Shaping a nanobody against an aldehyde-activating protein

A phenylalanine in a surface loop, flanked by alanine and proline, marked the binding site on this aldehyde-activating protein from Desulfuromonadales. On one side of it lay nonpolar residues on strands, and on the other a lysine in a second loop. The binder was a 120-residue nanobody (VHH). Nothing was measured in a laboratory: every structure and outcome was computed.

Target sequence: MSETMTGSCLCGAVTYTISGEVIAAANCHCNTCKKNTGAAFSTLIVVSEDDLHIDDPEKKLVEYRVSDKAVKHFCSKCGTPIYNSHVAFPGFAMVLAGSLDQPCKVAPNTNFFCSRMLPWVNDIADLENFDRLREG

Starting nanobody: QVQLQESGGGLVQPGGSLRLSCTASESISDIDIIGWYRQISGKERELVARIVPAFRYRDYSDSVKGRFTITRDNTKNTVYLQMNSLKRGDTAVYYCNAHKNYPDYVEDIWGQGTQVTVSS

The two are predicted to dock like this:
Amino acid sequence: MSETMTGSCLCGAVTYTISGEVIAAANCHCNTCKKNTGAAFSTLIVVSEDDLHIDDPEKKLVEYRVSDKAVKHFCSKCGTPIYNSHVAFPGFAMVLAGSLDQPCKVAPNTNFFCSRMLPWVNDIADLENFDRLREG
Amino acid sequence: QVQLQESGGGLVQPGGSLRLSCTASESISDIDIIGWYRQISGKERELVARIVPAFRYRDYSDSVKGRFTITRDNTKNTVYLQMNSLKRGDTAVYYCNAHKNYPDYVEDIWGQGTQVTVSS
């Protein structure tokens, strides 16, 4: 029996349920993923499209065709990216792990496009660390 | 360009076995998805089995789970479909298919097909 995961955009207008297994979990360091999220890399889980059930009663989930191959899907109200699709991987959805309600239930085991990895990413745990913001 | 060559089709009795081979003209380690589809007479082409190397995943249609096994041999640039416990409903033309990702496009590559006939 597969565990069900849920997720949403920041504003709550777009929600989803994942009814099947997580096929893969990875960090993508390509330039498109960085620009798509505004982050140093994108953490994605891969599921079957048939297992991704989106509830979008306000019709806020919109597409942006990044290229002839790739489409991003995001909330037009708050901007939260939800999932990507790619013609090289038909039938799969690449869900952005940051939109999950339970992101701690997944851990990537793979880094893709390491040739584009920002040089400081390997050192992230060795930076100055605070539980909250800097005090004083 | 990648070219795909199928072999191993033929006539077999119900309950029998066949192994299909698909040899690529280039390294299959650079291919994003490779596998098998089939077209049963009068129906649309349907997935049988495929390998998705990036995800370490083998995807099987429900109708073949437990009977068919997809494997690959990167040193021979070949993907195999072992078909066991064949049924009359498995009669179809079987096609090898690959998706190869280039910087500006994705190439959707098909072999010529090989006939599998299951009959007494």
């Amino acid at each position: 029996m597969s565990e069900t995961m849920t997720g949403s955009c920041l504003c709550g207008a777009v929600t989803y349920t994942i009814s099947g297994e997580v096929i893969a979990a990875a960090n993508c360091h390509c330039n498109t993923c960085k620009k798509n999220t505004g982050a140093a890399f994108s953490t994605l889980i891969v599921v079957s499209e048939d297992d991704l059930h989106i509830d979008d009663p306000e019709k806020k989930l919109v597409e942006y065709r990044v290229s002839d191959k790739a489409v991003k899907h995001f909330c037009s109200k708050c901007g939260t990216p939800i999932y990507n699709s790619h013609v090289a991987f038909p039938g799969f959805a690449m869900v952005l792990a940051g939109s999950l309600d339970q992101p701690c239930k997944v851990a990537p085991n793979t880094n893709f496009f390491c040739s584009r990895m920002l040089p400081w990413v390997n050192d992230i745990a060795d930076l100055e660390n605070f539980d909250r913001l800097r005090e004083g | 360009q990648v070219q795909l060559q199928e072999s191993g089709g033929g006539l077999v009795q119900p309950g029998g076995s066949l192994r299909l081979s698909c040899t690529a003209s280039e390294s299959i380690s650079d291919i994003d998805i490779i596998g098998w589809y089939r077209q049963i007479s009068g129906k649309e082409r349907e997935l049988v089995a495929r390998i998705v190397p990036a995800f370490r995943y083998r995807d099987y249609s429900d109708s073949v789970k437990g009977r068919f096994t997809i494997t690959r041999d990167n040193t021979k640039n070949t993907v195999y479909l072992q078909m066991n416990s064949l049924k009359r409903g498995d009669t179809a033309v079987y096609y090898c298919n690959a998706h190869k990702n280039y910087p500006d496009y994705v190439e959707d590559i098909w072999g010529q097909g090989t006939q599998v006939t299951v009959s007494s």

Numbering runs sequentially along each chain, with no antibody scheme. The nanobody's CDR1 met the target loop carrying A88, F89 and P90, its CDR2 covered target I23, A24, V46 and F92, and its CDR3 reached target K69. Each variant was made from, and compared with, the best design so far, called the parent.

The first variant combined I33->K in CDR1 with V106->W in CDR3. I33 had rested on target P90, and V106 on target K69, V87 and A88. Predicted binding was much weaker, and no reliable pose emerged. A charge against proline or a bulky ring in a valine's space could each have been responsible.

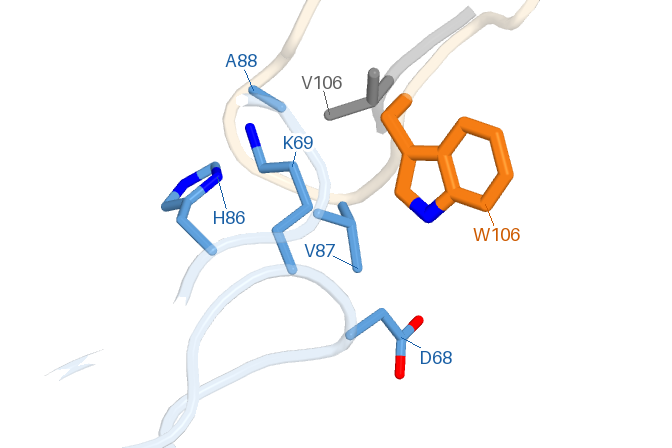
V106->W overlaid on the parent's pose near target K69, V87 and A88, with the old side chain gray, the new one orange and target residues blue. The close-ups each come from a single predicted structure, whose polar contacts are dashed; some don't hold up in repeat predictions, and the text doesn't count them.

R50->V and F55->M in CDR2 came with D104->Y in CDR3. R50 had hydrogen-bonded to the backbone of target P90 and touched F92, while F55 had nestled among target I23, A24, V46, F89 and F92. D104 had only grazed target K69. The calculation strongly disfavored this variant and left its placement uncertain. Losing the ring of F55 was one plausible cause among several.

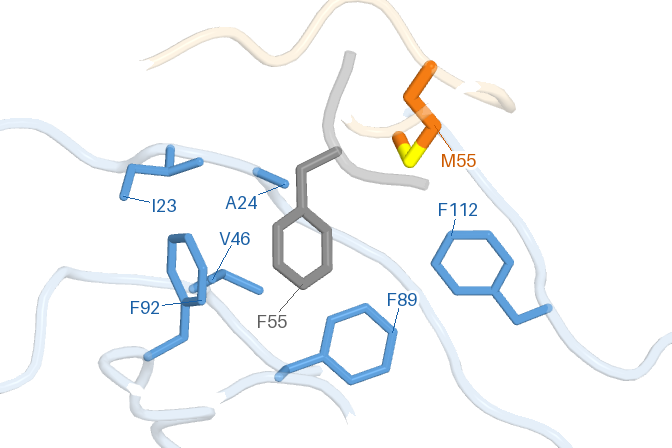
F55->M overlaid on the parent's pose near target I23, A24, V46, F89 and F92.

Another variant carried V52->I, F55->G and P103->K. Beside F55, V52 had lain against target F89 and F92, and the backbone of P103 had hydrogen-bonded to target K69. Predicted affinity decreased sharply, with no dependable pose. Glycine may have left the nonpolar patch uncovered, and the new lysine may have repelled target K69.

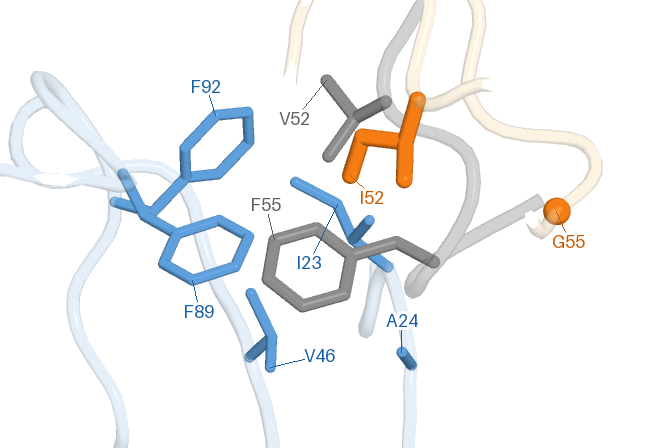
F55->G and V52->I overlaid on the parent's pose near target I23, V46, F89 and F92.

I33->M was joined by H99->Q and N101->Y in CDR3. I33 and H99 had both touched target P90, while N101 had hydrogen-bonded to target K69 and contacted A88. Predicted binding was reduced, and the complex was too uncertain to interpret. Tyrosine might not reproduce the short asparagine's hydrogen bond, but no replacement could be singled out.

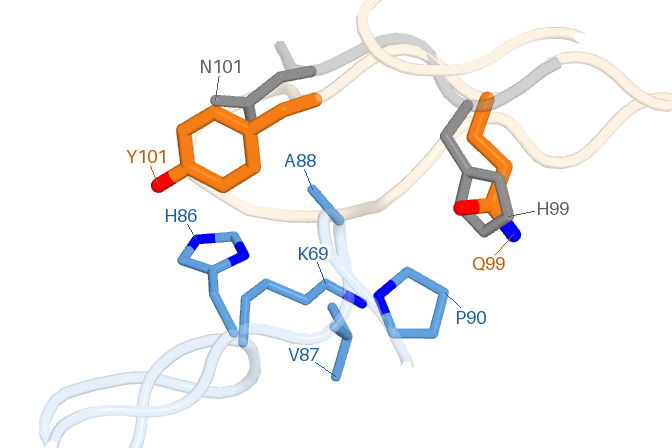
N101->Y and H99->Q near target K69, A88 and P90.

Y57->R, made alone in CDR2, replaced a ring that had lain on target I23 and F92. Predicted binding became far weaker, and no trustworthy pose remained. A flexible, charged side chain was probably a poor cover for these hydrophobic residues.

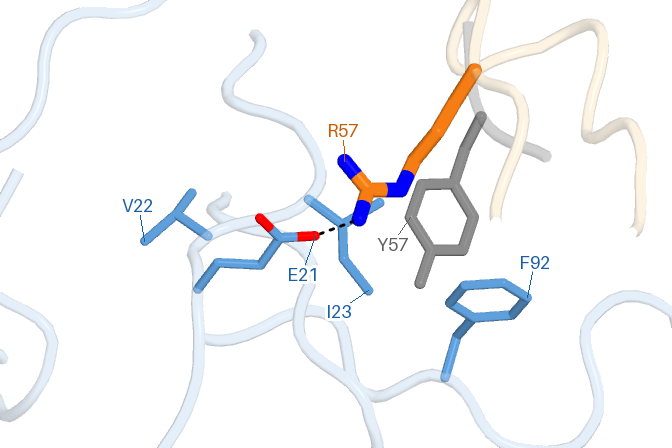
Y57->R near target E21, I23 and F92.

F55->L was paired with Y105->H in CDR3. F55 had occupied the nonpolar patch, whereas Y105 had only brushed target K69. The calculation disfavored the pair and gave no firm placement. Leucine is hydrophobic but lacks a broad, flat face, which may have mattered, although the histidine could also have contributed.

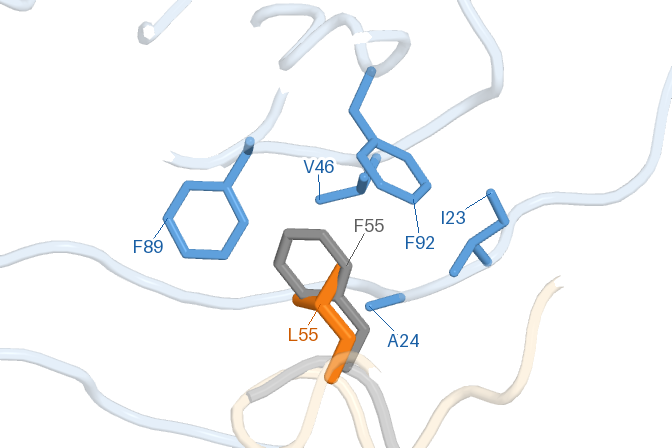
F55->L near target I23, A24, V46, F89 and F92.

Y57->E put an acid in place of the ring on target I23 and F92. Predicted affinity decreased steeply, again without a reliable pose. Nearby target E21 might have repelled glutamate, but since both charges fared badly here, loss of the tyrosine's packing was the simpler explanation.

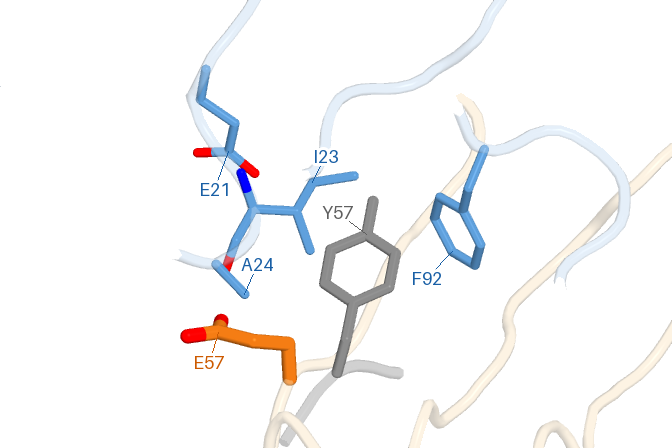
Y57->E near target E21, I23 and F92.

D32->N, in CDR1, exchanged an acid lying against target F89 for its amide. Predicted binding was improved, and this variant became the parent. Asparagine kept the same contact, so the gain may have come from removing a charge beside an aromatic ring while preserving the shape.

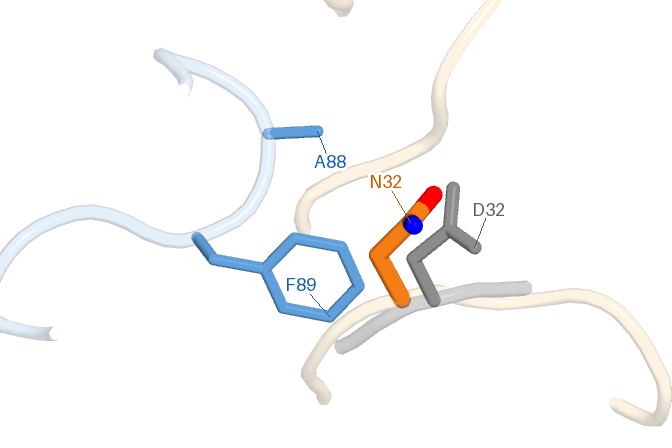
D32->N near target A88 and F89.

N32->F, F55->Y and H99->I were then combined. N32 had touched target F89, F55 the nonpolar patch, and H99 target P90. The calculation disfavored the variant by a wide margin and produced no convincing pose. A large ring at 32 or a buried hydroxyl at 55 might have disturbed the fit, but the effects could not be separated.

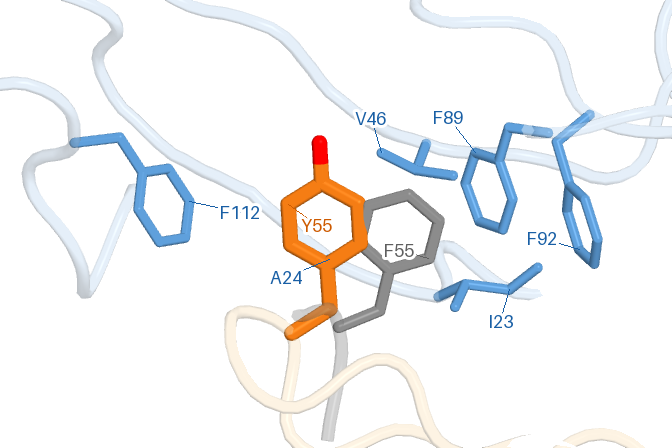
F55->Y near target I23, A24, V46, F89 and F92.

V52->I and F55->G reappeared, now with Y105->D. The original CDR2 residues had shared target F89 and F92, and Y105 had been marginal to target K69. Predicted binding was greatly reduced, with the pose unresolved. Two similar results with different CDR3 replacements cast suspicion on the shared pair, especially the glycine.

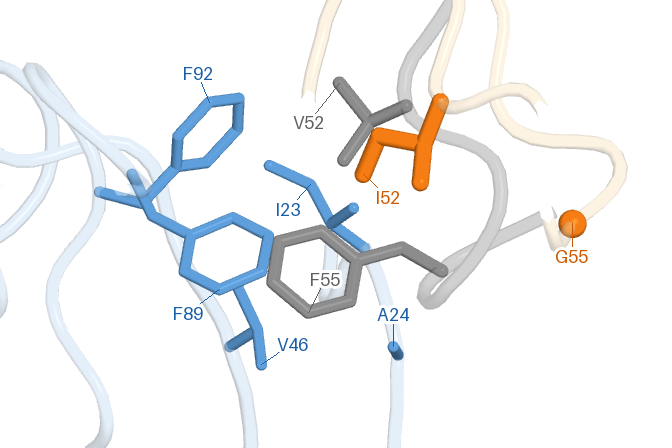
F55->G and V52->I overlaid on the parent's pose near target A24, V46, F89 and F92.

F55->K and D104->T replaced the ring in the nonpolar patch and an acid at the fringe of target K69. Predicted affinity decreased markedly, and the nanobody could not be placed with confidence. Burying a lysine among hydrophobic residues was the likelier cost, though it was not tested alone.

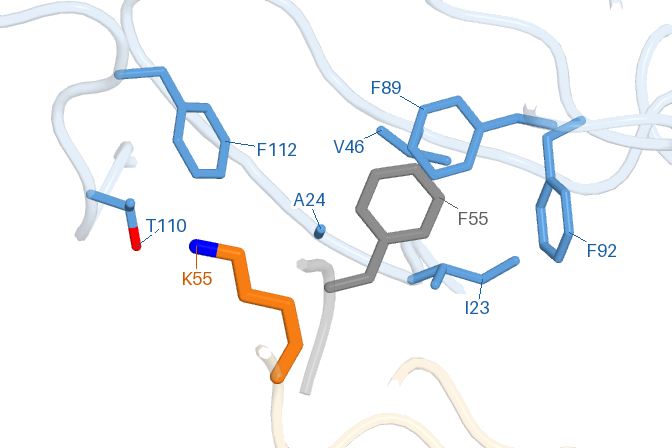
F55->K overlaid on the parent's pose near target I23, V46, F89 and F92.

N32->H changed only the amide resting on target F89. Predicted binding was weaker. Histidine reached target A88 as well as F89, but the nanobody's N101 lost its own contact with A88. The larger ring may have displaced its neighbor, showing how a new contact can come at the expense of an old one.

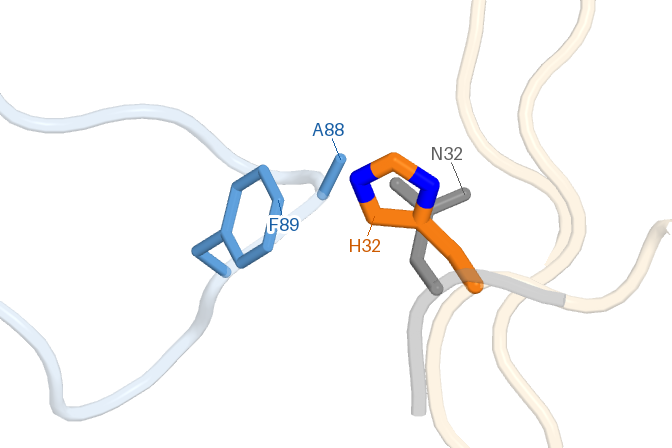
N32->H near target A88 and F89.

A further variant brought together N32->P, R58->I and H99->I. N32 had touched target F89 and H99 target P90, while R58 in CDR2 had made no lasting contact. The calculation favored this combination, which became the parent. P32 and I99 each kept the earlier contact and added target A88, whereas I58 stayed clear. Nonpolar packing around the target loop may explain the gain, though no single replacement could be credited. H99->I had also appeared in a strongly disfavored variant, so that result had said little about isoleucine itself.

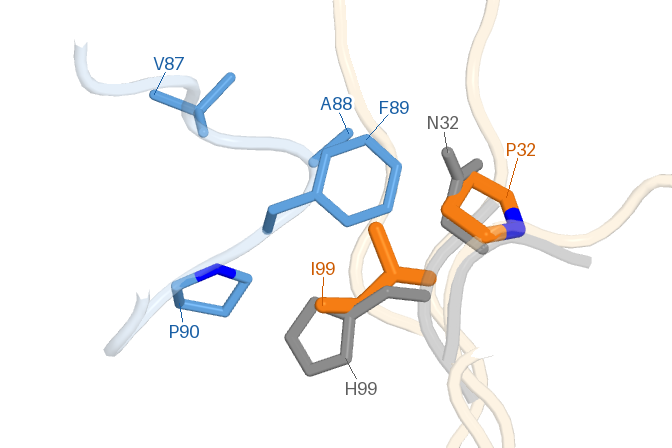
H99->I and N32->P near target A88, F89 and P90.

F55->N, on its own, put a small amide where the ring had met target I23, A24, V46, F89 and F92. Predicted binding was far weaker, and no credible pose was found. This isolated the importance of position 55, where asparagine presumably offered too little surface and too much polarity.

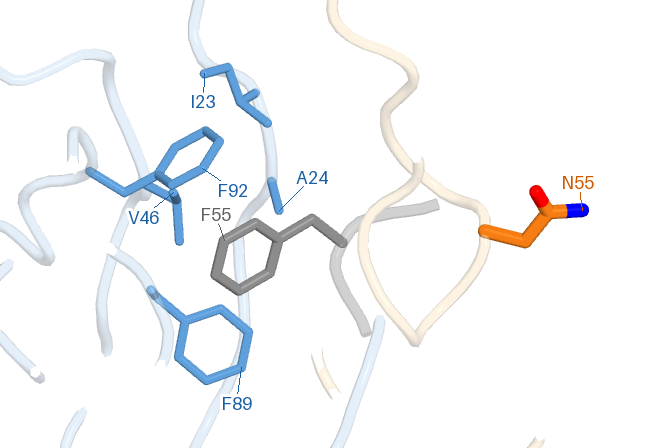
F55->N overlaid on the parent's pose near target I23, A24, V46, F89 and F92.

P32->N was combined with E107->A in CDR3. P32 had sat on target A88 and F89, and E107 had had no consistent partner. Predicted affinity increased, making this the new parent. N32 retained both contacts, A107 made no steady one, and N101 gained packing against target K69. Meanwhile, I33 lost a contact with target F89, and R50 lost its hydrogen bond to target P90. These mixed shifts did not clearly explain the gain.

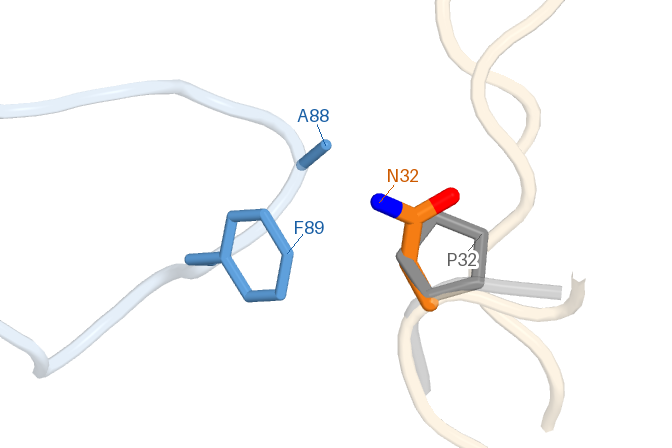
P32->N near target A88 and F89.

F55->I substituted a branched aliphatic side chain for the ring in the nonpolar patch. Predicted binding was reduced. Isoleucine touched target A24 and F112 but no longer I23, V46, F89 or F92, and the nanobody's A54 also lost contact with target F89. Hydrophobicity alone was apparently insufficient without the ring's reach and shape.

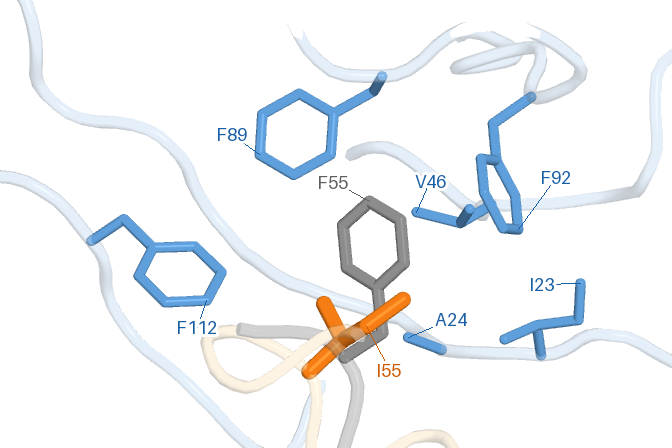
F55->I near target A24, V46, F89, F92 and F112.

R50->I replaced an arginine that by now only leaned on target F92. Predicted binding was essentially unchanged, and the parent was kept. Isoleucine made no persistent contact, suggesting that the arginine contributed little in this background.

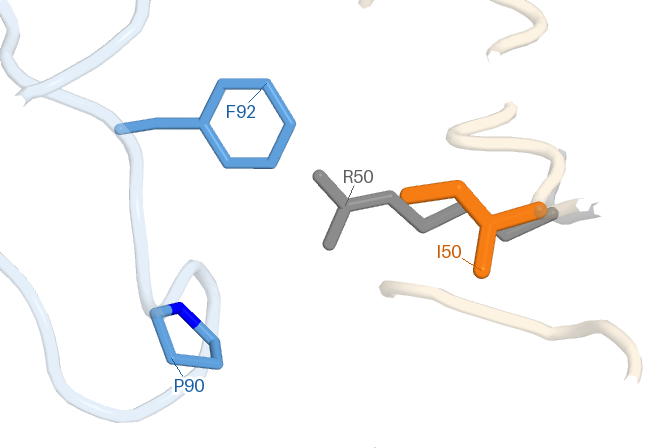
R50->I near target P90 and F92.

The best design was therefore the one obtained with P32->N and E107->A. It differed from the start by D32->N, R58->I, H99->I and E107->A. Its predicted binding was much stronger than the starting nanobody's, and its interface was modelled with confidence.

Final nanobody: QVQLQESGGGLVQPGGSLRLSCTASESISDINIIGWYRQISGKERELVARIVPAFRYIDYSDSVKGRFTITRDNTKNTVYLQMNSLKRGDTAVYYCNAIKNYPDYVADIWGQGTQVTVSS

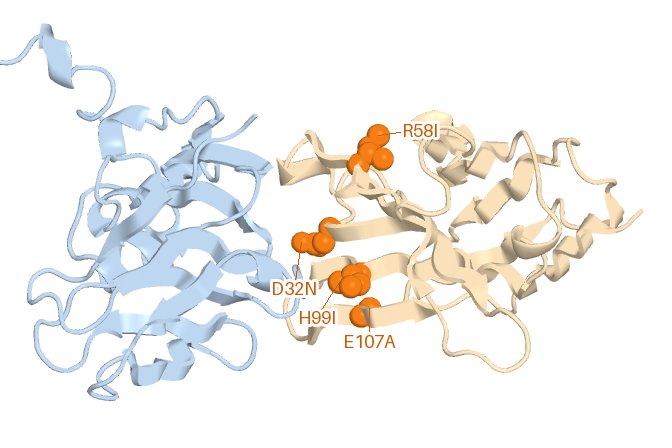
The whole final complex, with the target pale blue, the nanobody pale orange and side chains differing from the start as orange spheres.

Overall, the predictions favored aromatic cover for the target's nonpolar strands: nanobody F55 against target I23, A24, V46, F89 and F92, and Y57 against target I23 and F92, with V52 alongside. Every variant that replaced either ring was disfavored, so charge at 57 and smaller or polar side chains at 55 were the clearest things to avoid.

At the target's A88, F89 and P90 loop, the predictions favored a compact, neutral residue at nanobody position 32, with asparagine preferred to aspartate or histidine. Nonpolar I33 and I99 covered target P90, although neither was tested alone. The best design also kept hydrogen bonds to target K69 from N101 and the backbones of Y102 and P103, with V106 packed beside them. Position 50 tolerated isoleucine, and any benefit from I58 or A107, neither in steady contact with the target, remained unproven.